Researcher: A helical tryptophan stands out in the site on our target, a DUF5333 domain-containing protein from Paracoccaceae.

The target sequence is: MKTLKTALAATALALATPATAQEVSQDEVNATLGADPQLWAGLFQLAMAWDIDNNCDSIEPRRIAATSYIFGLYNQARAYGYSRRQIRAFQTADSTEARLRDEVGAYYEANGVVEGNAETYCALGRAEMAAGSPAGQLMRTR

The starting nanobody is: QVQLVESGGGLVQPGRSLRLSCAASGYDFNYYYMAWYRQAPGKQRELVASIFFFDFTEYADSVKGRFTISRDNGKNTVYLQMNSLKPEDTAVYYCNVGSSSYWGQGTQVTVSS

A model of the two together, with the target as the first chain:
Amino acid sequence: MKTLKTALAATALALATPATAQEVSQDEVNATLGADPQLWAGLFQLAMAWDIDNNCDSIEPRRIAATSYIFGLYNQARAYGYSRRQIRAFQTADSTEARLRDEVGAYYEANGVVEGNAETYCALGRAEMAAGSPAGQLMRTR
Amino acid sequence: QVQLVESGGGLVQPGRSLRLSCAASGYDFNYYYMAWYRQAPGKQRELVASIFFFDFTEYADSVKGRFTISRDNGKNTVYLQMNSLKPEDTAVYYCNVGSSSYWGQGTQVTVSS
């Protein structure tokens, strides 16, 4: 009996342990949000539409639609119980950025987008709009 | 080797305006998140304004209606237009791009009568 209480006290001396059971690490938040297929697909669509807009002068954002879409994704992330700060940290994490860059780049390769060639971005943007894809619904011809 | 160059700080009287600029370079992906933070003496650094995909913006309650964040994506530059400045806006203002790993050196804004 008495020796068991002493062992529990020694376990409590693990002062450098990272998170308590009450605290969710940012790594866990990022893993959970990054594994949500609906949330991730939404971020992919935002990133592609954004990059097309930046590289194609004849396409512009649908700002009201984009704002509504962003709020919808934010609310999906909030449904996990995470704070605004935790969600923002996921959105801006280096790992999130790198994954978006890689996946959009792979999509570009499959769809004929060539870096430095603005018309190839415009052609993809028009194709997305014509298809009515989520990214296409965030864009319009200028 | 991201480099951030902040400018536009200074000493101004209450009610006046300043425009801060932050130019980012050395990054090979378009910045989809850019932000201004500020830190007053003895206080924690706080978010002032941020701009996300499609110019989706967020503001601290204390600056809403007075400050405007904007950007020029072709130049990877973010701006903070600060109108109706108050003494409580006195702080060092920091630019941030991408993740929390990339910060400018800060620019001092002092609002004093």

Modeller: All structures and binding changes here are computed, with none confirmed by measurement. That tryptophan is target Trp50. Residues belong to the nanobody unless marked as the target's, and numbering is sequential rather than by an antibody scheme.

Researcher: In CDR2, Phe54 rests against target Leu46, Ala49, Trp50, Pro61 and Ala66. In CDR3, Ser99 hydrogen-bonds to target Thr92 and Asp94. Is p.Phe54His/p.Ser99Asn enhancing, neutral or detrimental?

Modeller: Strongly detrimental, by prediction. No reliable pose emerges, though histidine may be too polar for that hydrophobic pocket.

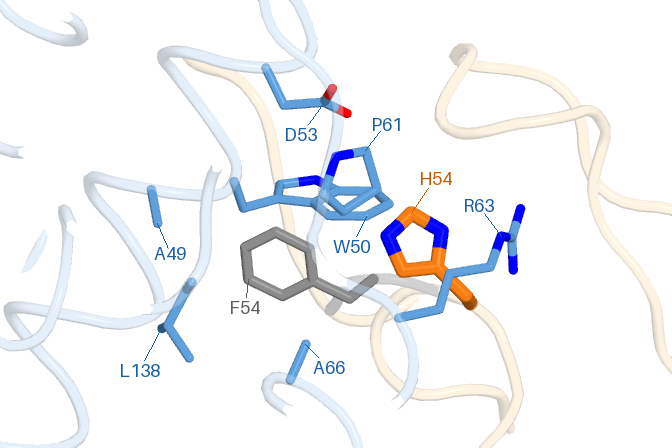
The p.Phe54His substitution, old side chain gray and new orange, with target residues including Trp50, Pro61 and Ala66 in blue. Dashes in these pictures mark polar contacts in a single prediction; only those that persist from model to model count as bonds in the text.

Researcher: Phe52 in CDR2 contacts target Ile70 and Gln91, while Gly98 in CDR3 grazes target Thr92. Is p.Phe52His/p.Gly98Gln a stronger binder than the start?

Modeller: No, it is predicted weaker. Both new residues only brush the target, and Tyr32 and Phe56 lose packing, suggesting a looser fit.

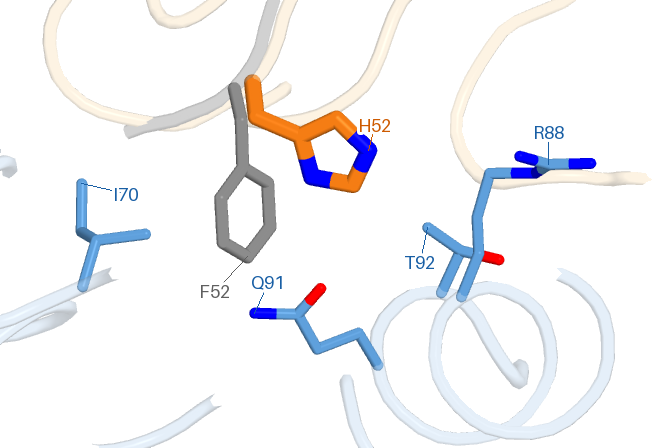
The p.Phe52His substitution with target Ile70, Arg88, Gln91 and Thr92.

Researcher: Asn30 in CDR1 hydrogen-bonds to target Asp51, and Phe54 fills its pocket. Would dropping p.Asn30His/p.Phe54Tyr mean missing a better binder?

Modeller: No, predicted binding is about the same. His30 keeps the bond, and Tyr54 retains most pocket contacts while bonding to the backbone of target Trp50. Lost packing at Phe52 and Phe56 may offset that. The start remains the working design.

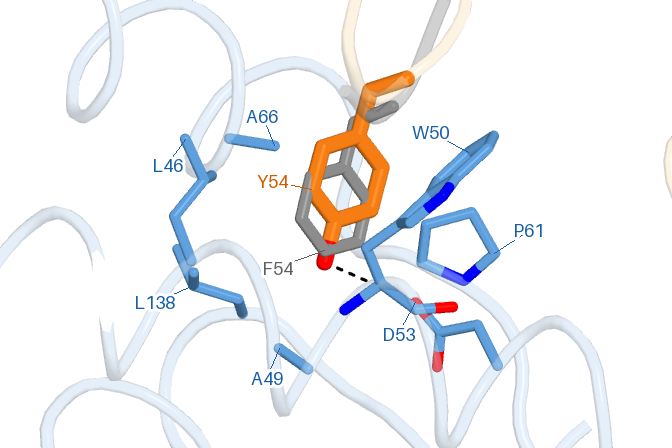
The p.Phe54Tyr substitution with target Leu46, Trp50, Pro61 and Ala66.

Researcher: Tyr32 in CDR1 touches target Glu97 and bonds to the backbone of target Gln91. Glu58 in CDR2 forms salt bridges with target Arg84 and Arg88. Would p.Tyr32Trp/p.Glu58Asp be a gain or a loss?

Modeller: A large predicted loss, with no dependable pose. Tryptophan could be too bulky, or aspartate too short to reach the arginines.

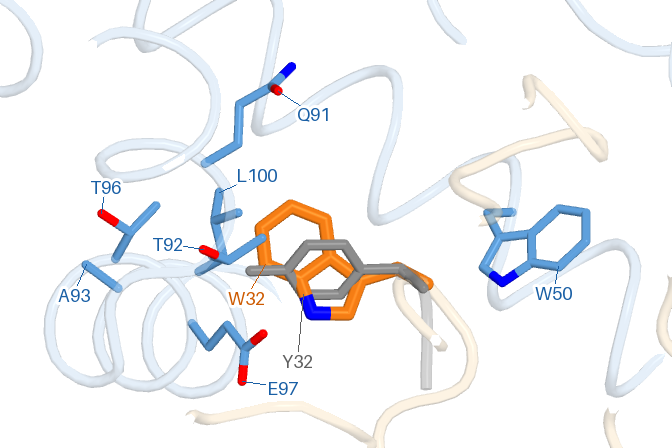
The p.Tyr32Trp substitution with target Trp50, Gln91, Glu97 and Leu100.

Researcher: Phe29 in CDR1 lies against target Glu97 and Arg101, and Phe54 against target Trp50. How would you classify p.Phe29Tyr/p.Phe54Ser?

Modeller: As highly detrimental to computed affinity. The binder's placement is uncertain, but serine would probably leave the pocket largely empty.

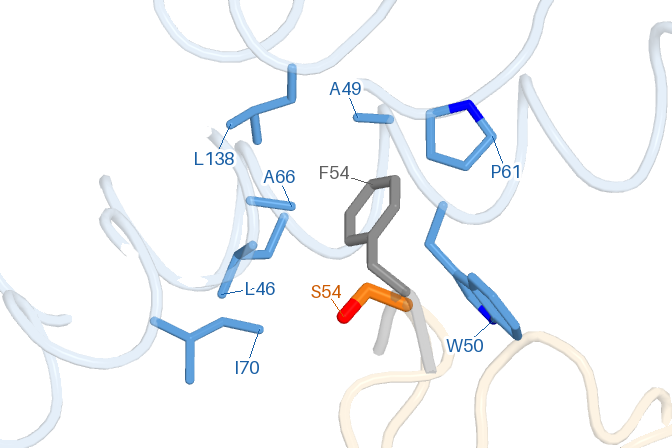
The p.Phe54Ser substitution, laid onto the earlier design's pose, with target Leu46, Trp50 and Pro61.

Researcher: Asn30 bonds to target Asp51, and Phe52 meets target Ile70 and Gln91. Does p.Asn30Pro/p.Phe52Leu bind more strongly than the working design?

Modeller: No, it is predicted far weaker, without a trustworthy pose. Proline removes a hydrogen-bonding side chain and may distort CDR1, while leucine lacks the ring's flat surface.

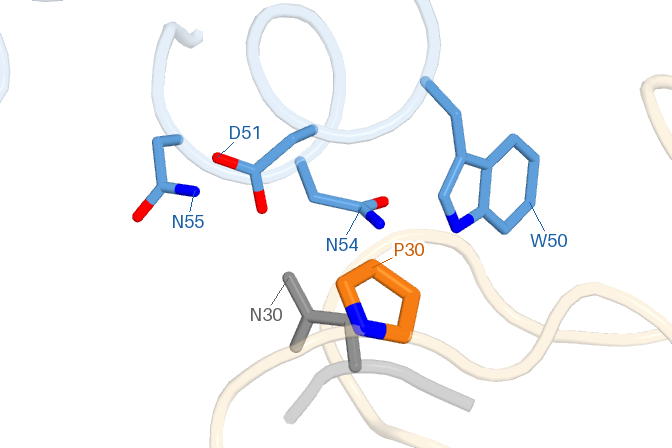
The p.Asn30Pro substitution with target Trp50, Asp51, Asn54 and Asn55.

Researcher: Phe29 contacts target Glu97 and Arg101, while Phe56 in CDR2 covers target Thr67, Ile70 and Phe71. If I skip p.Phe29Ser/p.Phe56Tyr, do I miss a better binder?

Modeller: Yes, it is predicted to bind better and becomes the working design. Ser29 has no steady contact, Tyr56 retains target Thr67 and Ile70, and Tyr27 gains a hydrogen bond to target Arg101. A smaller residue may let CDR1 resettle, but either substitution could be responsible.

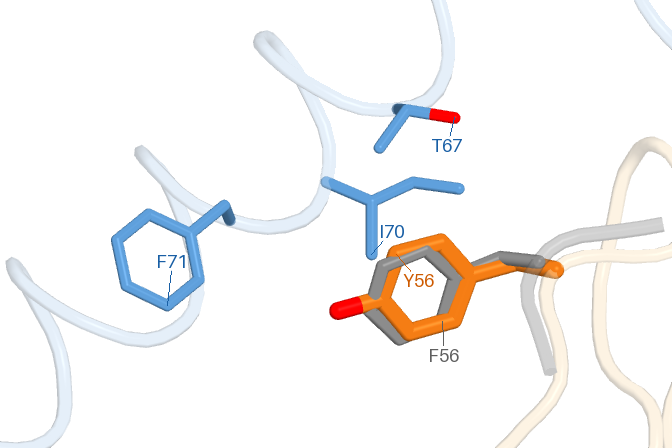
The p.Phe56Tyr substitution with target Thr67, Ile70 and Phe71.

Researcher: Asn30 now leans on target Trp50, and Ser99 only skims target Thr92 and Asp94. Is p.Asn30Phe/p.Ser99Lys a gain or a loss?

Modeller: A predicted gain, so both substitutions join the working design. Phe30 nestles against target Asp51, Leu100, Arg101 and Val104, and Lys99 touches target Ala89. Target Arg101 trades its bond with Tyr27 for a salt bridge with Asp28. Burying the ring plausibly helps, although its contribution isn't isolated.

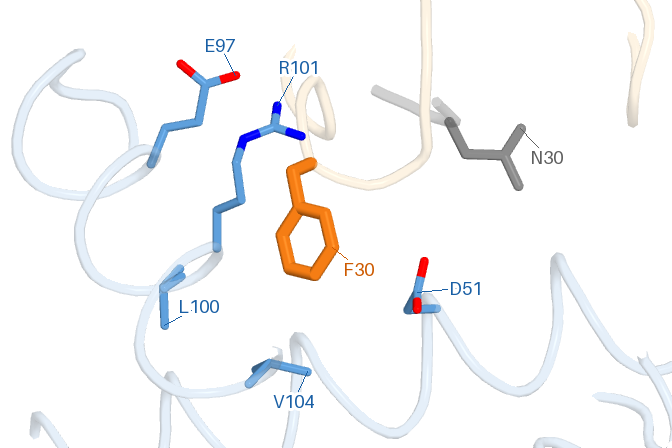
The p.Asn30Phe substitution, old binder laid onto the new pose, with target Asp51, Leu100, Arg101 and Val104.

Researcher: Asp28 makes that bridge, and nearby Tyr31 rests on target Glu97. Is p.Asp28Asn/p.Tyr31Ser enhancing, neutral or detrimental?

Modeller: Detrimental to predicted binding. Ser31 hydrogen-bonds to target Glu97, but Asn28 hardly reaches target Arg101. The new bond probably cannot repay the lost charge pair and ring packing.

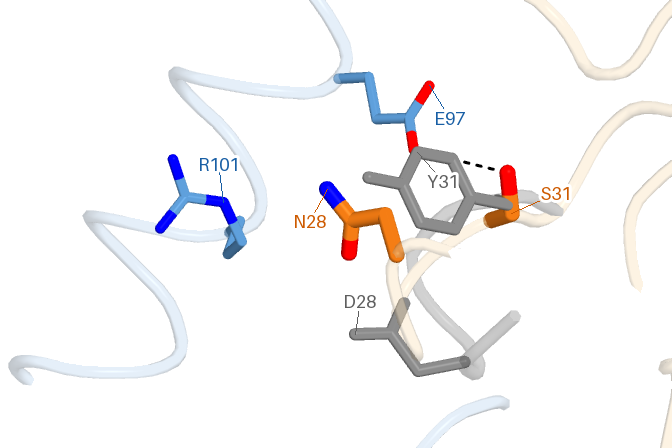
The p.Asp28Asn/p.Tyr31Ser substitutions with target Glu97 and Arg101.

Researcher: Phe30 sits against target Leu100 and Val104, and Ser101 in CDR3 hydrogen-bonds to target Asp94. Is p.Phe30Asn/p.Ser101Asp stronger?

Modeller: No, weaker as modelled. Asn30 returns to target Trp50 and Asp101 has no stable contact, though Lys99 now pairs with target Asp94. Lost hydrophobic burial or repulsion between the aspartates could explain it.

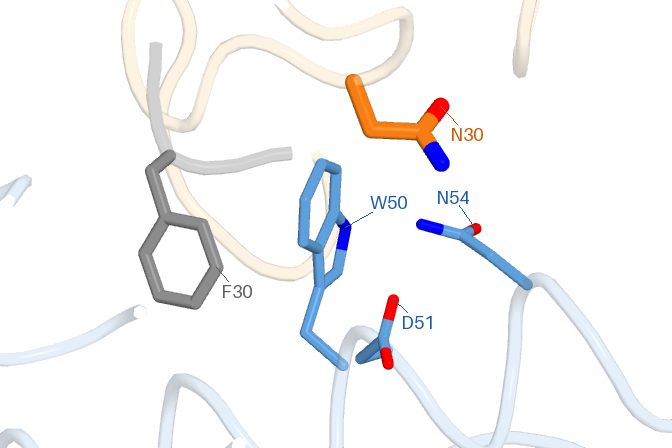
The p.Phe30Asn substitution, old binder laid onto the new pose, with target Trp50, Asp51 and Asn54.

Researcher: Tyr32 now contacts target Trp50, Gln91, Glu97 and Leu100, and Asp55 in CDR2 pairs with target Arg63. Would omitting p.Tyr32Thr/p.Asp55Asn cost me a better binder?

Modeller: No, predicted binding declines sharply. Thr32 offers only a backbone hydrogen bond to target Glu97, and Asn55 loses the salt bridge. Both loops likely lose an anchor.

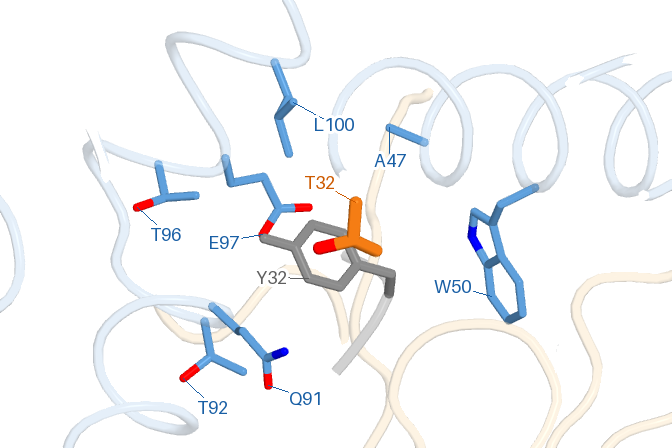
The p.Tyr32Thr substitution with target Trp50, Gln91, Glu97 and Leu100.

Researcher: Phe54 occupies its pocket, and Tyr56 covers target Thr67 and Ile70. Would p.Phe54Tyr/p.Tyr56Gly be a gain or a loss?

Modeller: A computed loss. Tyr54 stays in the pocket, but Gly56 makes no lasting contact and the Asp55 salt bridge disappears. Since an earlier variant tolerates Tyr54, glycine seems the likelier cause.

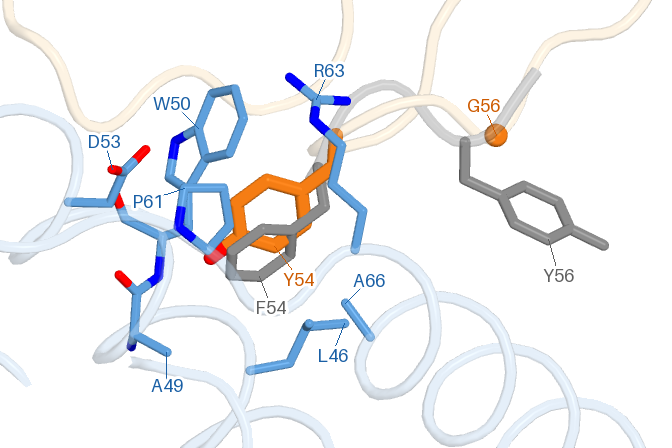
The p.Phe54Tyr/p.Tyr56Gly substitutions with target Ala49, Trp50, Pro61 and Arg63.

Researcher: Besides filling the pocket, Phe54 bonds through its backbone to target Arg63. Lys99 touches target Ala89. How does p.Phe54Leu/p.Lys99Arg classify?

Modeller: As severely detrimental in the prediction. Without a credible pose, I can only infer that leucine fits the pocket poorly or that arginine is unwelcome near target Arg88.

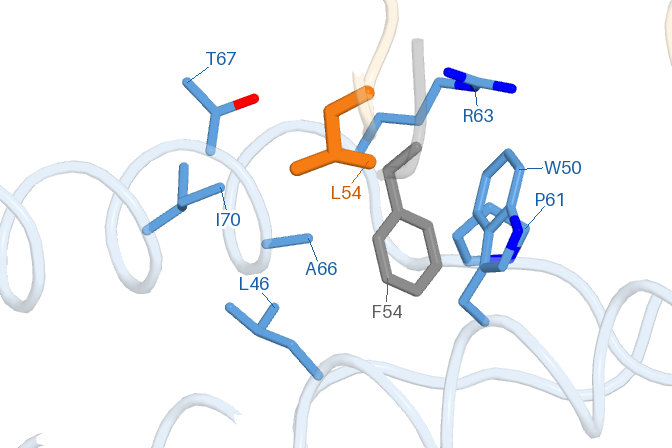
The p.Phe54Leu substitution with target Leu46, Trp50, Pro61 and Arg63.

Researcher: Tyr31 meets target Glu97, and Lys99 meets target Ala89. Is p.Tyr31Phe/p.Lys99Ile stronger than the working design?

Modeller: No, it is expected to be much weaker. Phe31 merely grazes target Trp50, and Ile99 target Asp94. Removing a hydroxyl and a positive charge may suit this acidic stretch poorly.

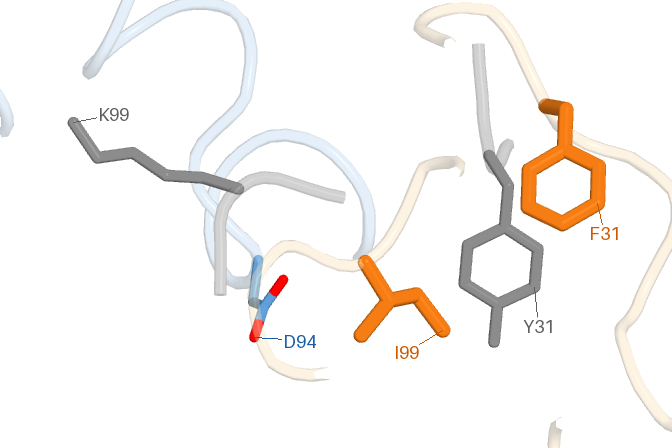
The p.Tyr31Phe/p.Lys99Ile substitutions, old binder laid onto the new pose, with target Asp94.

Researcher: Tyr56 lies on target Thr67 and Ile70, and Ser101 bonds to target Asp94. Would dropping p.Tyr56Arg/p.Ser101Pro mean missing a better binder?

Modeller: No, computed binding falls steeply, and no convincing pose appears. Arginine may bring unwanted charge to a hydrophobic patch, while proline removes a hydroxyl and could strain CDR3.

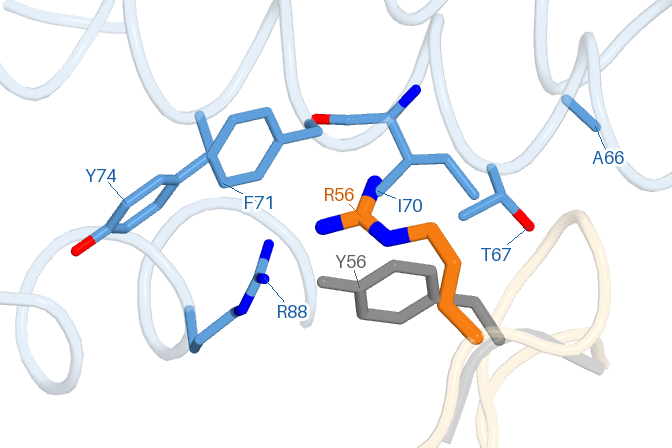
The p.Tyr56Arg substitution, laid onto the earlier design's pose, with target Thr67, Ile70, Phe71 and Arg88.

Researcher: Tyr32 spans target Trp50, Gln91, Glu97 and Leu100, and Tyr33 touches target Thr92. Is p.Tyr32His/p.Tyr33Gln a gain or a loss?

Modeller: A predicted loss. Gln33 still reaches target Thr92, but His32 keeps only target Trp50, suggesting that the smaller ring cannot span the site.

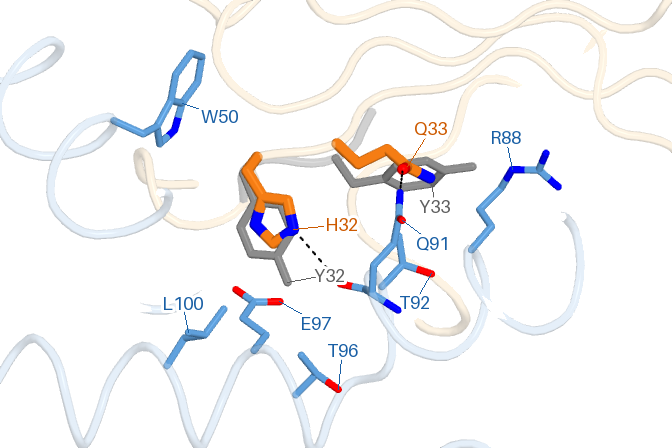
The p.Tyr32His/p.Tyr33Gln substitutions with target Trp50, Gln91, Thr92 and Glu97.

Researcher: With Tyr31 on target Glu97 and Phe54 in its pocket, is p.Tyr31Asn/p.Phe54Ile enhancing, neutral or detrimental?

Modeller: Very detrimental to modelled affinity. Asn31 only brushes target Trp50. Ile54 contacts target Trp50, Pro61 and Arg63 but misses target Leu46, Ala49 and Ala66. Poorer packing in both loops probably contributes.

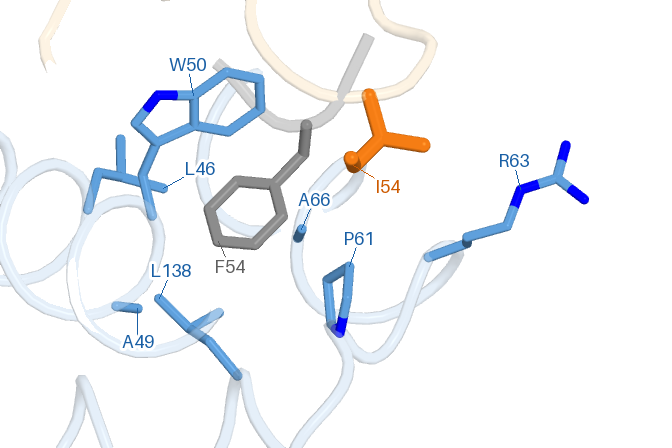
The p.Phe54Ile substitution with target Leu46, Ala49, Trp50, Pro61 and Ala66.

Researcher: Which design is best overall?

Modeller: The one carrying p.Phe29Ser/p.Asn30Phe/p.Phe56Tyr/p.Ser99Lys, which has a confidently modelled interface and is predicted to bind far better than the start.

Its sequence is: QVQLVESGGGLVQPGRSLRLSCAASGYDSFYYYMAWYRQAPGKQRELVASIFFFDYTEYADSVKGRFTISRDNGKNTVYLQMNSLKPEDTAVYYCNVGKSSYWGQGTQVTVSS

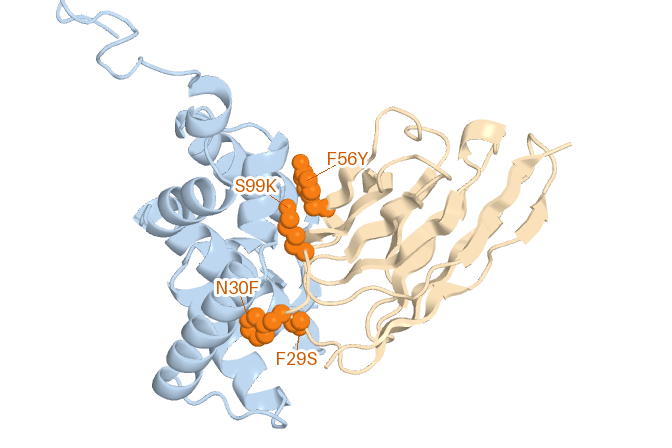
The whole final complex, target pale blue and binder pale orange, with side chains that differ from the start as orange spheres.

Researcher: What does this target want from a binder?

Modeller: The predictions favor an aromatic core around target Trp50, made of Tyr32, Phe53 and Phe54. Position 54 seems to need a six-membered ring, with tyrosine tolerated. They also favor Phe30 against target Leu100 and Val104, Tyr31 on target Glu97, and Phe52 and Tyr56 over target Ile70. Position 29 can be small.

Around that core, they favor acidic residues facing arginines: Asp28 for target Arg101, Asp55 for target Arg63, and Glu58 for target Arg84 and Arg88. In CDR3, they favor Lys99 and a serine at 101 bonding to target Asp94.

Because the substitutions come in pairs, each positional preference is an inference. With that caution, the predictions argue against small, aliphatic or histidine side chains at 54, replacing the tyrosines at 31 and 32, neutralizing the salt bridges, glycine or arginine at 56, and proline at 30 or 101.